Scientist: How does an antibody grip a site made largely of beta strands, where hydrophobic side chains lie among hydroxyl groups and charges? It has to cover the greasy patches without stranding polar groups away from water. The target here is the ApaG domain of human F-box only protein 3.

The target sequence is: VATTGDITVSVSTSFLPELSSVHPPHYFFTYRIRIEMSKDALPEKACQLDSRYWRITNAKGDVEEVQGPGVVGEFPIISPGRVYEYTSCTTFSTTSGYMEGYYTFHFLYFKDKIFNVAIPRFHMACPTFRV

The starting antibody Fv is: VH: QVQLQESGAGLVKPSETLSLTCGVAGGAVGGANNSWIRQPPGKGLEWIGEIRLLGGTNYNPSLKSRVTISVDTSKSQFSLKLSSVTAADTAVYYCARADHRLHAEGTFAYWGQGTLVTVSS VL: DIQMTQSPSILSASVGDRVTITCRASQSVRGLLAWYQQKPGKAPTLVIYDASKLHSGVPSRFSGTESGTEFTLTISSLQPDDFATYYCQQGKGSSITFGQGTKLEIK

The two are predicted to dock like this:
């Protein structure tokens, strides 16, 4: 969970063993992102998500970077008291790893005003393959 | 590598239901968004619909009332049913699949070879 | 519903030429645009995704650009293997649409 101005981002993760394999190593995780704006925010704080950036790091220290438009094909508008959620996925060649990054927004009524909302590092680990 | 293979009847009578299955090898069927796309002979591509990672469906609005897409994880397959067919539904039918590693879920990295379905009396 | 219009419908060119194919969206697709190559009797293959990203294994002579609602696919030095039909495809939201195609043929 992290808050930037009036926007709070929350993340939950799941390991999906039915979509994973050991040989070759392919560990499949989903992550659910919740983006919400305080109901107490001023209406002019309404904004729209333009892009995402991810830095994805496995347990060996290998890094993948993702920069792309929107999230899951969408460009949500976030306004006071609104909540937006989506689910996406990632894979690691190791039993654990983490993701971190930011979303880029613009204010809906002041389109030249652009800002980033941080996504705090979140960890994913496979609990069943310790040995 | 993920491989896709269409199967089903190549000839369907008007007013009946077109039914196709796509077998998925080299990856779990539920691990990405899967789509059906068709191409009438000599014409362009038309998206029919998708079944998404985690199970939801989206259909082309022009076909929505006649389309059902489903998944069978035990058989590693996803399927298309298109009801009330006419000659206009004659086309090569492709199954296609996103690659989650591209983080571009609306993009088709994997395609089957296609199967011609003819609607004729 | 977002309409995708390609131009030209047919493009004649010679090996070694630089060619450009254009795709226009009826409204903003925000860079969610892919290009596919299709040879006769074969399934399409992915060339470009997210407007400008080259798919793995695609030769570097292919590139994509975006300006507003206009997208281009460029082949910098045409090779014999590049004669095919090319489709653009938008993936914004829950609906997917293709352009009508551009046939690139030998002059």
């Amino acid at each position: 969970v992290a808050t930037t101005g009036d926007i709070t981002v929350s993340v939950s993760t799941s390991f999906l063993p039915e979509l994973s394999s050991v040989h070759p190593p392919h560990y499949f995780f989903t992550y659910r992102i919740r983006i919400e704006m305080s109901k107490d925010a001023l209406p002019e704080k309404a904004c729209q998500l333009d892009s995402r950036y991810w830095r994805i790091t496995n347990a060996k220290g290998d890094v993948e970077e993702v920069q792309g438009p929107g999230v899951v094909g969408e460009f949500p508008i976030i306004s006071p008291g609104r909540v937006y959620e989506y689910t996406s996925c990632t894979t690691f060649s190791t039993t654990s790893g983490y993701m971190e990054g930011y979303y880029t927004f613009h204010f809906l009524y002041f389109k030249d005003k652009i800002f980033n909302v941080a996504i705090p590092r979140f960890h994913m680990a496979c609990p069943t393959f310790r040995v | 590598q993920v491989q896709l293979q269409e199967s089903g009847a190549g000839l369907v009578k008007p007013s009946e239901t077109l039914s196709l299955t796509c077998g998925v090898a080299g990856g779990a069927v539920g691990g990405a968004n899967n789509s059906w796309i068709r191409q009438p002979p000599g014409k362009g591509l038309e998206w029919i619909g998708e079944i998404r990672l985690l199970g939801g469906t989206n259909y082309n609005p022009s076909l929505k009332s006649r389309v059902t897409i489903s998944v069978d994880t035990s058989k590693s397959q996803f399927s298309l049913k298109l009801s009330s067919v006419t000659a206009a539904d004659t086309a090569v039918y492709y199954c296609a699949r996103a690659d989650h590693r591209l983080h571009a879920e609306g993009t088709f990295a994997y395609w089957g070879q296609g199967t011609l379905v003819t609607v004729s009396s | 519903d977002i309409q995708m219009t390609q131009s030209p419908s047919i493009l004649s060119a010679s090996v070694g030429d630089r060619v450009t194919i254009t795709c226009r969206a009826s409204q903003s697709v925000r860079g969610l645009l892919a290009w596919y190559q299709q040879k006769p009797g074969k399934a399409p293959t992915l060339v470009i995704y997210d407007a400008s990203k080259l798919h793995s294994g695609v030769p570097s002579r292919f590139s994509g650009t975006e300006s507003g609602t206009e997208f281009t696919l460029t082949i910098s030095s045409l090779q014999p293997d590049d004669f095919a039909t090319y489709y653009c495809q938008q993936g914004k939201g829950s609906s997917i649409t293709f352009g009508q195609g551009t046939k690139l043929e030998i002059k």

Colleague: The structures and the changes in binding are all computed predictions, not measurements. I label binder residues HC for heavy chain and LC for light chain, numbered sequentially along each. Every candidate is made from, and compared with, the best design so far, the template.

Scientist: What does LC K92N do in CDR-L3?

Colleague: It is predicted to weaken binding. The lysine lies against target Phe75, whereas asparagine only grazes Phe75 and Gly73. Lysine's long hydrocarbon stem probably suits the ring better than a short amide does. HC Glu105 also loses its hydrogen bond to target Ser88.

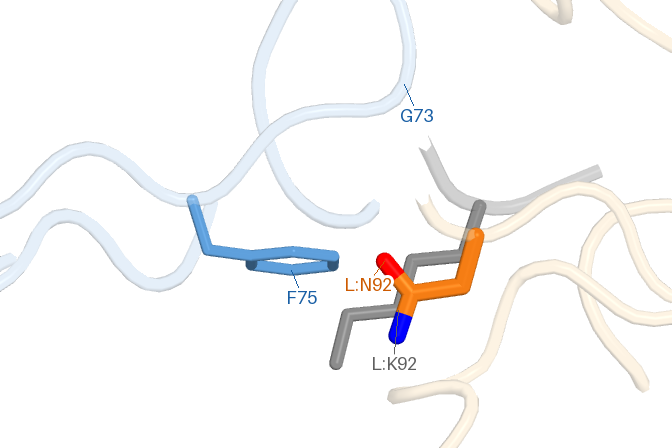
LC K92N near target Gly73 and Phe75, with the old side chain gray, the new one orange and target residues blue. The close-ups each come from a single predicted structure, whose polar contacts are dashed; a bond that most other predictions lack is treated as absent in the text.

Scientist: And LC V29L, in CDR-L1?

Colleague: Predicted binding is about the same. Either side chain only brushes target Phe75, and the contacts gained and lost elsewhere bring no net benefit.

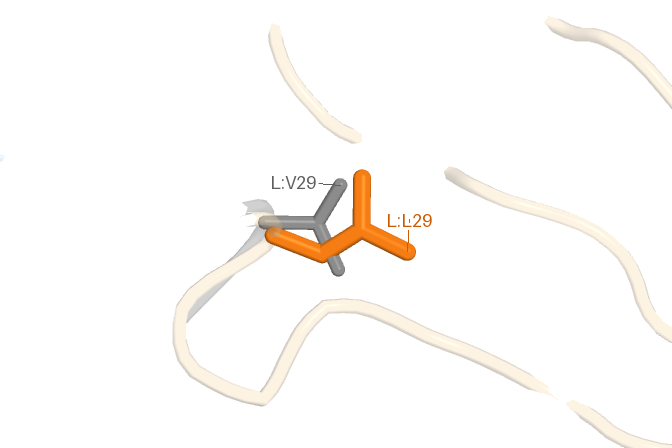
LC V29L, with no target residue near enough to draw.

Scientist: What about LC H55Y, in CDR-L2?

Colleague: It is expected to leave binding essentially unchanged. Neither ring makes a lasting contact with the target.

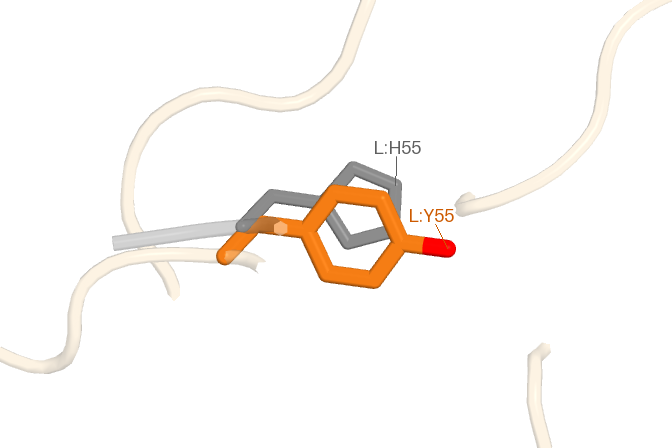
LC H55Y, with no target residue within drawing range.

Scientist: How does LC D50Y fare in the same loop?

Colleague: This candidate is expected to bind about as well as the template. Tyrosine keeps the aspartate's contact with target Pro69, adds Gly68 and hydrogen bonds to target Arg52. Losses elsewhere, including the bond from HC Glu105 to target Ser88, may offset that.

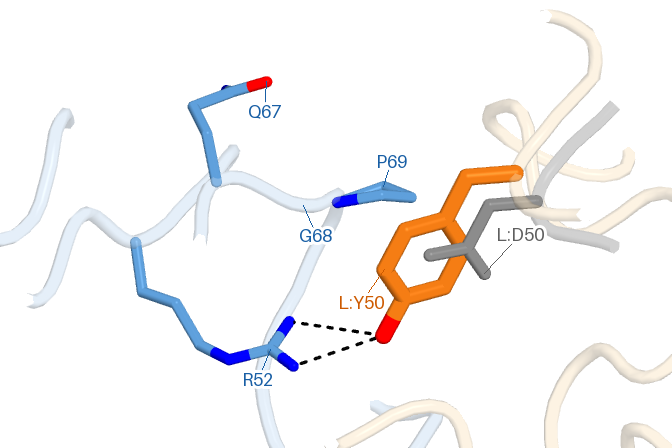
LC D50Y with target Arg52, Gly68 and Pro69.

Scientist: What happens with LC R30V, in CDR-L1?

Colleague: It is predicted to weaken binding greatly. The arginine forms a salt bridge with target Asp50 and rests against Phe75, while valine keeps only the Phe75 contact. The cost could come from the lost charge pair or from placing a hydrophobic group beside a carboxylate, and this candidate cannot separate the two.

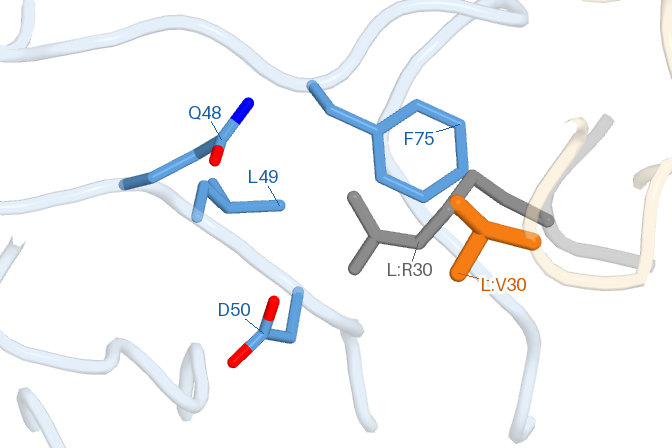
LC R30V with target Gln48, Asp50 and Phe75.

Scientist: Suppose HC L53F, in CDR-H2, comes together with LC V29I.

Colleague: The pair is predicted to strengthen binding and becomes the template. HC Phe53 keeps leucine's contacts with target Phe28 and Cys89 and adds Ser88, though HC His100 loses Cys89. LC Ile29 hardly reaches target Phe75, like the valine before it. A broad ring covering more of the sheet is a plausible cause, but neither substitution is tested alone.

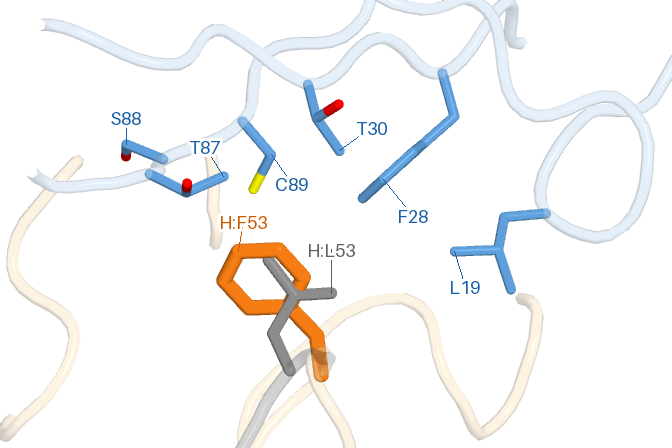
HC L53F with target Phe28, Ser88 and Cys89.

Scientist: What does HC R101H do in CDR-H3?

Colleague: Little change in binding is predicted. The arginine only skims target Glu64 and Thr91, while histidine hydrogen bonds to both. Those bonds may merely replace ones to water.

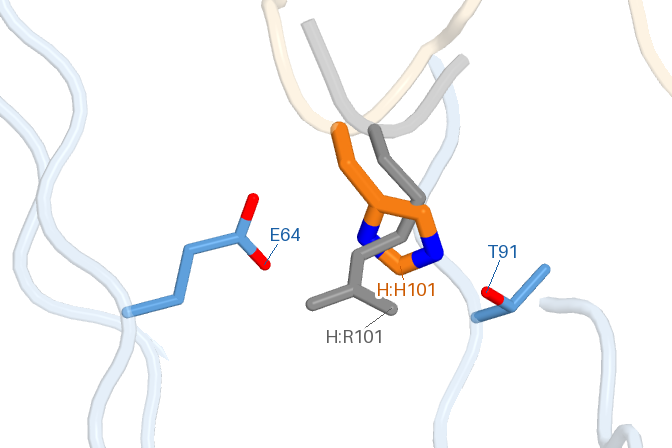
HC R101H with target Glu64 and Thr91.

Scientist: And HC H103K, further along that loop?

Colleague: It is expected to be a comparable binder. The histidine makes a backbone hydrogen bond to target Arg52 and touches Val66. Lysine gives up both and lies against Arg52, bringing two positive charges together. The contacts don't explain why that is tolerated.

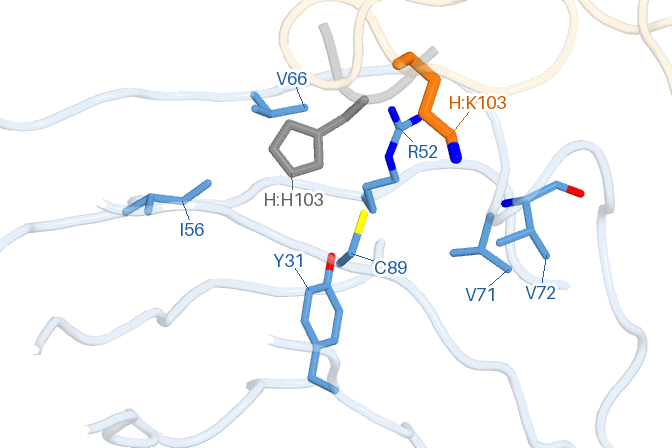
HC H103K with target Arg52, Ile56 and Val66.

Scientist: How about HC H100V, also in CDR-H3?

Colleague: That is expected to be a stronger binder, and it is carried forward. The histidine hydrogen bonds to target Thr91, whereas valine settles against Cys89 and Thr90. HC His103 also gains contact with target Thr90. A compact nonpolar group seems to fit this strand better than a polar ring.

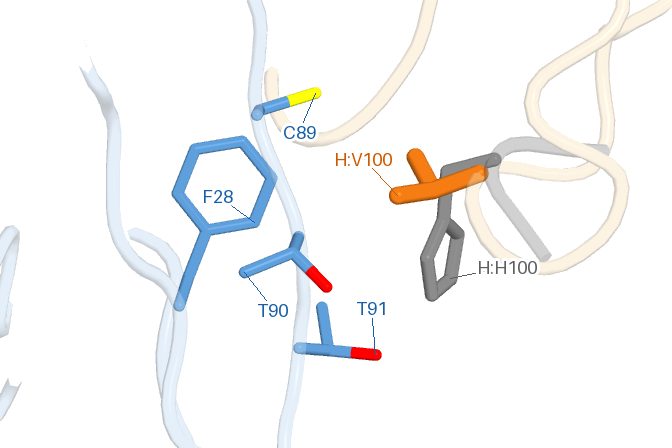
HC H100V with target Cys89, Thr90 and Thr91.

Scientist: What comes of HC G30R, in CDR-H1?

Colleague: Binding is predicted to stay level. Glycine scarcely meets target Leu19, and arginine only brushes Glu18 and Leu19, forming no salt bridge despite the nearby acid.

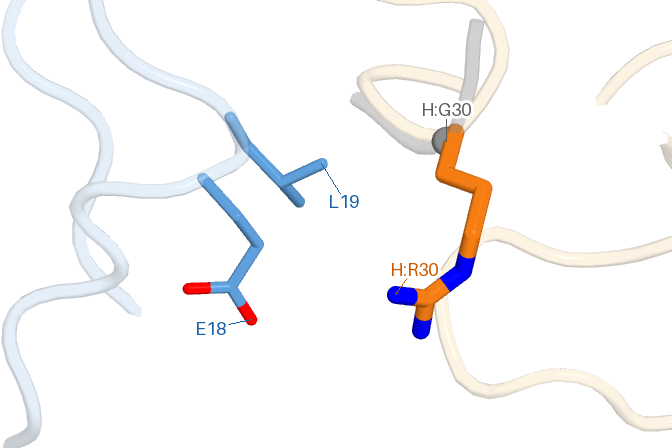
HC G30R with target Glu18 and Leu19.

Scientist: What if HC V100H is combined with HC R101P?

Colleague: Together they are predicted to weaken binding. The restored histidine makes only glancing contacts where valine sat against target Cys89 and Thr90. Proline touches Cys89 but removes the salt bridge that HC Arg101 makes with target Glu64 in this template. The backbone bond to target Arg52 also passes from HC His103 to HC Leu102, suggesting a rearranged loop. Either substitution could be responsible.

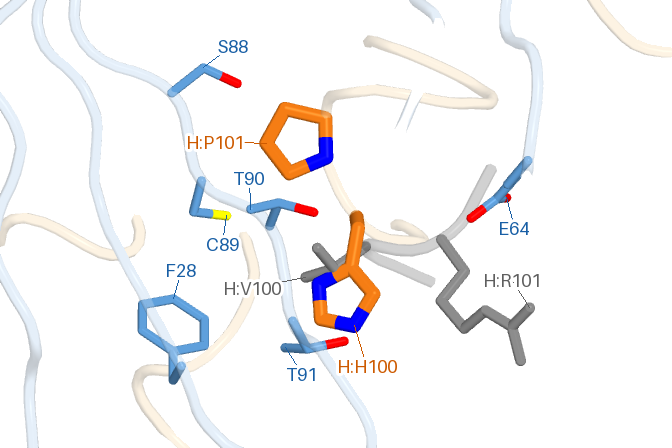
HC V100H and HC R101P with target Glu64, Cys89 and Thr90.

Scientist: And LC D50E with LC K53L, both in CDR-L2?

Colleague: No real shift in binding is expected. The longer glutamate keeps target Pro69 and reaches target Arg52 for a salt bridge, while leucine loses lysine's hydrogen bond to the backbone of target Gln67. The gain and loss may cancel.

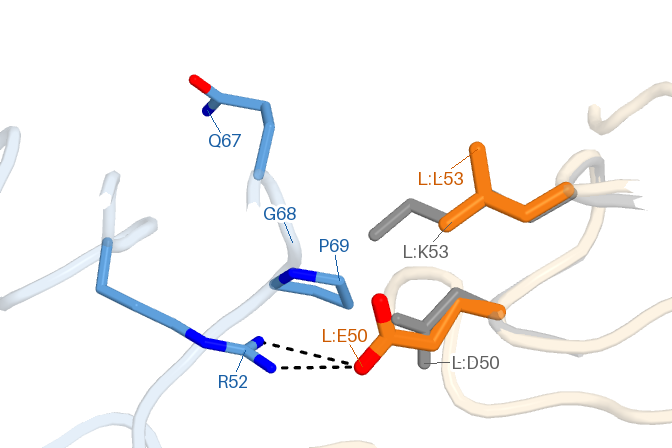
LC D50E and LC K53L with target Arg52, Gln67 and Pro69.

Scientist: What about HC A28S, in CDR-H1, with HC F53L?

Colleague: This candidate is expected to be a weaker binder. Serine touches target Leu19 as alanine does. In the template, HC Phe53 spans target Phe28, Thr30, Thr87, Ser88 and Cys89, and leucine retains only Phe28. That again suggests the ring matters, although the serine may contribute, and HC Arg101 loses its salt bridge too.

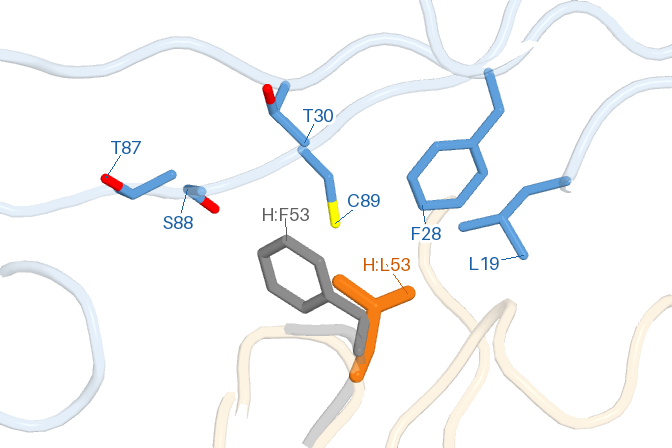
HC F53L with target Phe28, Thr30, Thr87, Ser88 and Cys89.

Scientist: How does HC R101L fare?

Colleague: It is expected to be a much weaker binder. The salt bridge to target Glu64 goes, leucine lies against target Ile56, and the antibody shifts, losing heavy-chain contacts with target Leu19, Thr30 and Thr87. Since histidine is tolerated on an earlier template, the position may need a polar partner for Glu64 more than a positive charge.

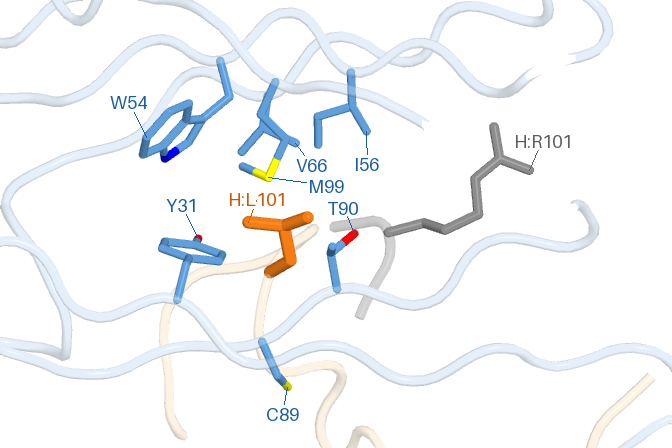
HC R101L, with the old binder laid onto the new pose, near target Trp54, Ile56 and Val66.

Scientist: What does LC R30L do?

Colleague: It is predicted to weaken binding sharply. Like valine, leucine keeps target Phe75 but cannot pair with target Asp50. The backbone hydrogen bond between LC Gly93 and target Gly73 also disappears, and HC Phe53 loses target Phe28 and Thr30.

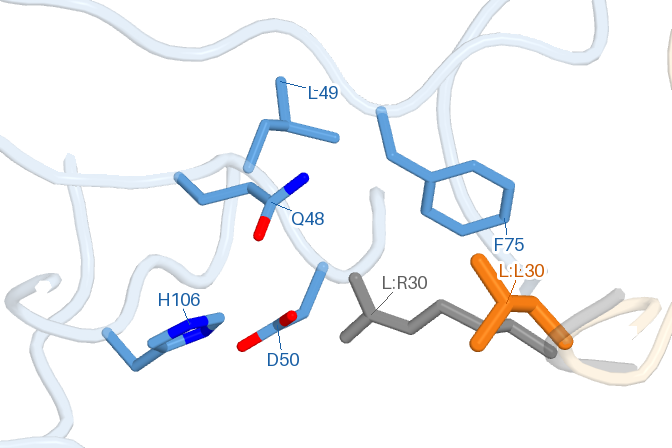
LC R30L with target Gln48, Asp50 and Phe75.

Scientist: And HC E105P, in CDR-H3?

Colleague: Predicted binding hardly moves. Proline rests on target Val72 and Gly73 just as glutamate does in this template, so the carboxylate appears dispensable.

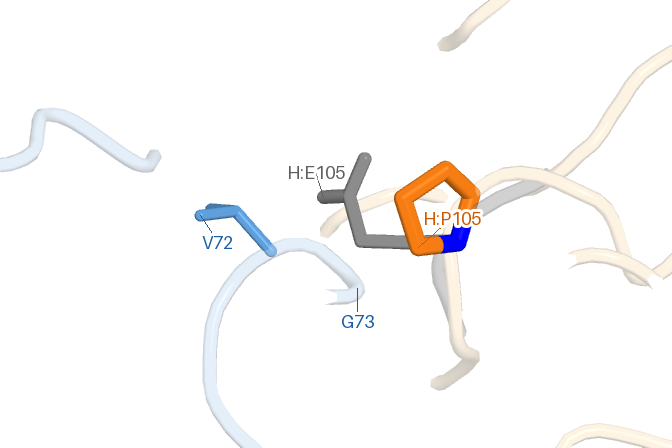
HC E105P with target Val72 and Gly73.

Scientist: What happens with HC A28W?

Colleague: The substitution is predicted to weaken binding. Alanine sits against target Leu19, while tryptophan reaches His26 and Thr91 instead. Its bulk may disturb neighboring loops, since HC Leu54 loses target Thr87 and HC Arg101 loses its salt bridge.

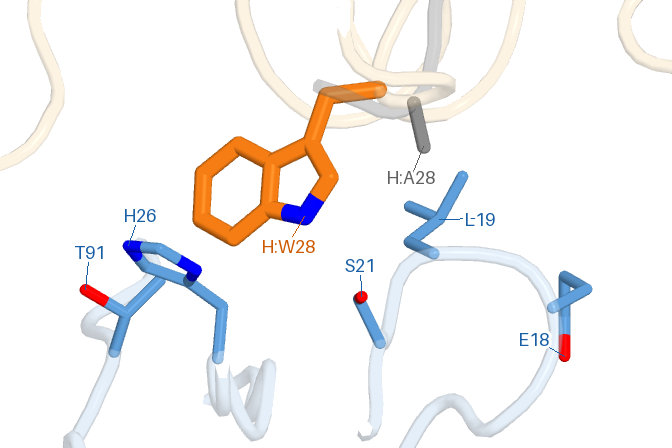
HC A28W with target Leu19, His26 and Thr91.

Scientist: How about LC R30G?

Colleague: It is predicted to strengthen binding slightly and becomes the template. Glycine gives up the salt bridge with target Asp50 and only grazes Pro69 and Phe75, so the contacts don't explain the gain. Losing that bridge therefore cannot by itself account for valine and leucine. Perhaps their branched hydrophobic groups sit badly at this polar edge, while glycine leaves room for water or relaxes the loop.

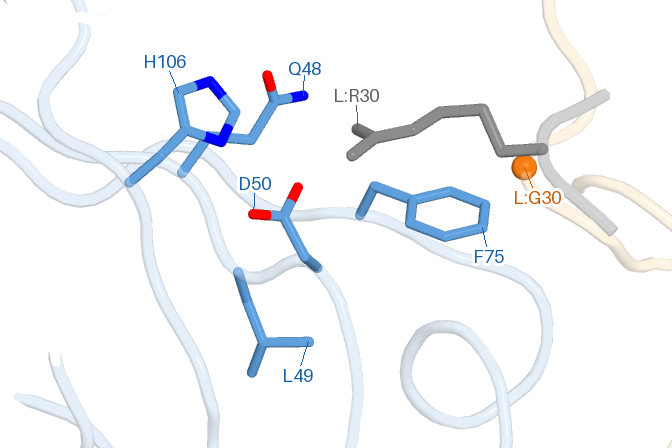
LC R30G with target Gln48, Asp50 and Phe75.

Scientist: Which design comes out best overall?

Colleague: The one carrying HC L53F, HC H100V, LC V29I and LC R30G. It is expected to be a far stronger binder than the start, and its interface is modelled with confidence.

Its sequence is: VH: QVQLQESGAGLVKPSETLSLTCGVAGGAVGGANNSWIRQPPGKGLEWIGEIRFLGGTNYNPSLKSRVTISVDTSKSQFSLKLSSVTAADTAVYYCARADVRLHAEGTFAYWGQGTLVTVSS VL: DIQMTQSPSILSASVGDRVTITCRASQSIGGLLAWYQQKPGKAPTLVIYDASKLHSGVPSRFSGTESGTEFTLTISSLQPDDFATYYCQQGKGSSITFGQGTKLEIK

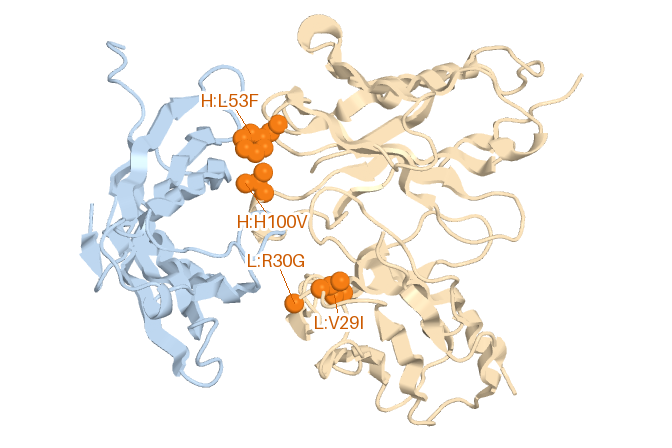
The final complex, with the target pale blue, the binder pale orange and side chains that differ from the start as orange spheres.

Scientist: So what does this target want from a binder?

Colleague: The predictions favor nonpolar cover for the strands around target Phe28, Cys89 and Thr90, with a compact valine at HC 100 and probably an aromatic ring at HC 53. They favor a small HC Ala28 against target Leu19 and the long stem of LC Lys92 against target Phe75. HC 101 does best when polar, although its salt bridge is not a steady feature of the final model. At LC 30, glycine is slightly preferred to arginine.

The favored design also keeps backbone hydrogen bonds from HC His103 to target Arg52 and from LC Gly93 to target Gly73, with LC Leu32 covering target Pro69, Gly73 and Phe75. The predictions argue against valine or leucine at LC 30, leucine at HC 101, tryptophan at HC 28 and asparagine at LC 92. Extra hydrogen bonds or salt bridges are not in themselves a reason to expect stronger binding.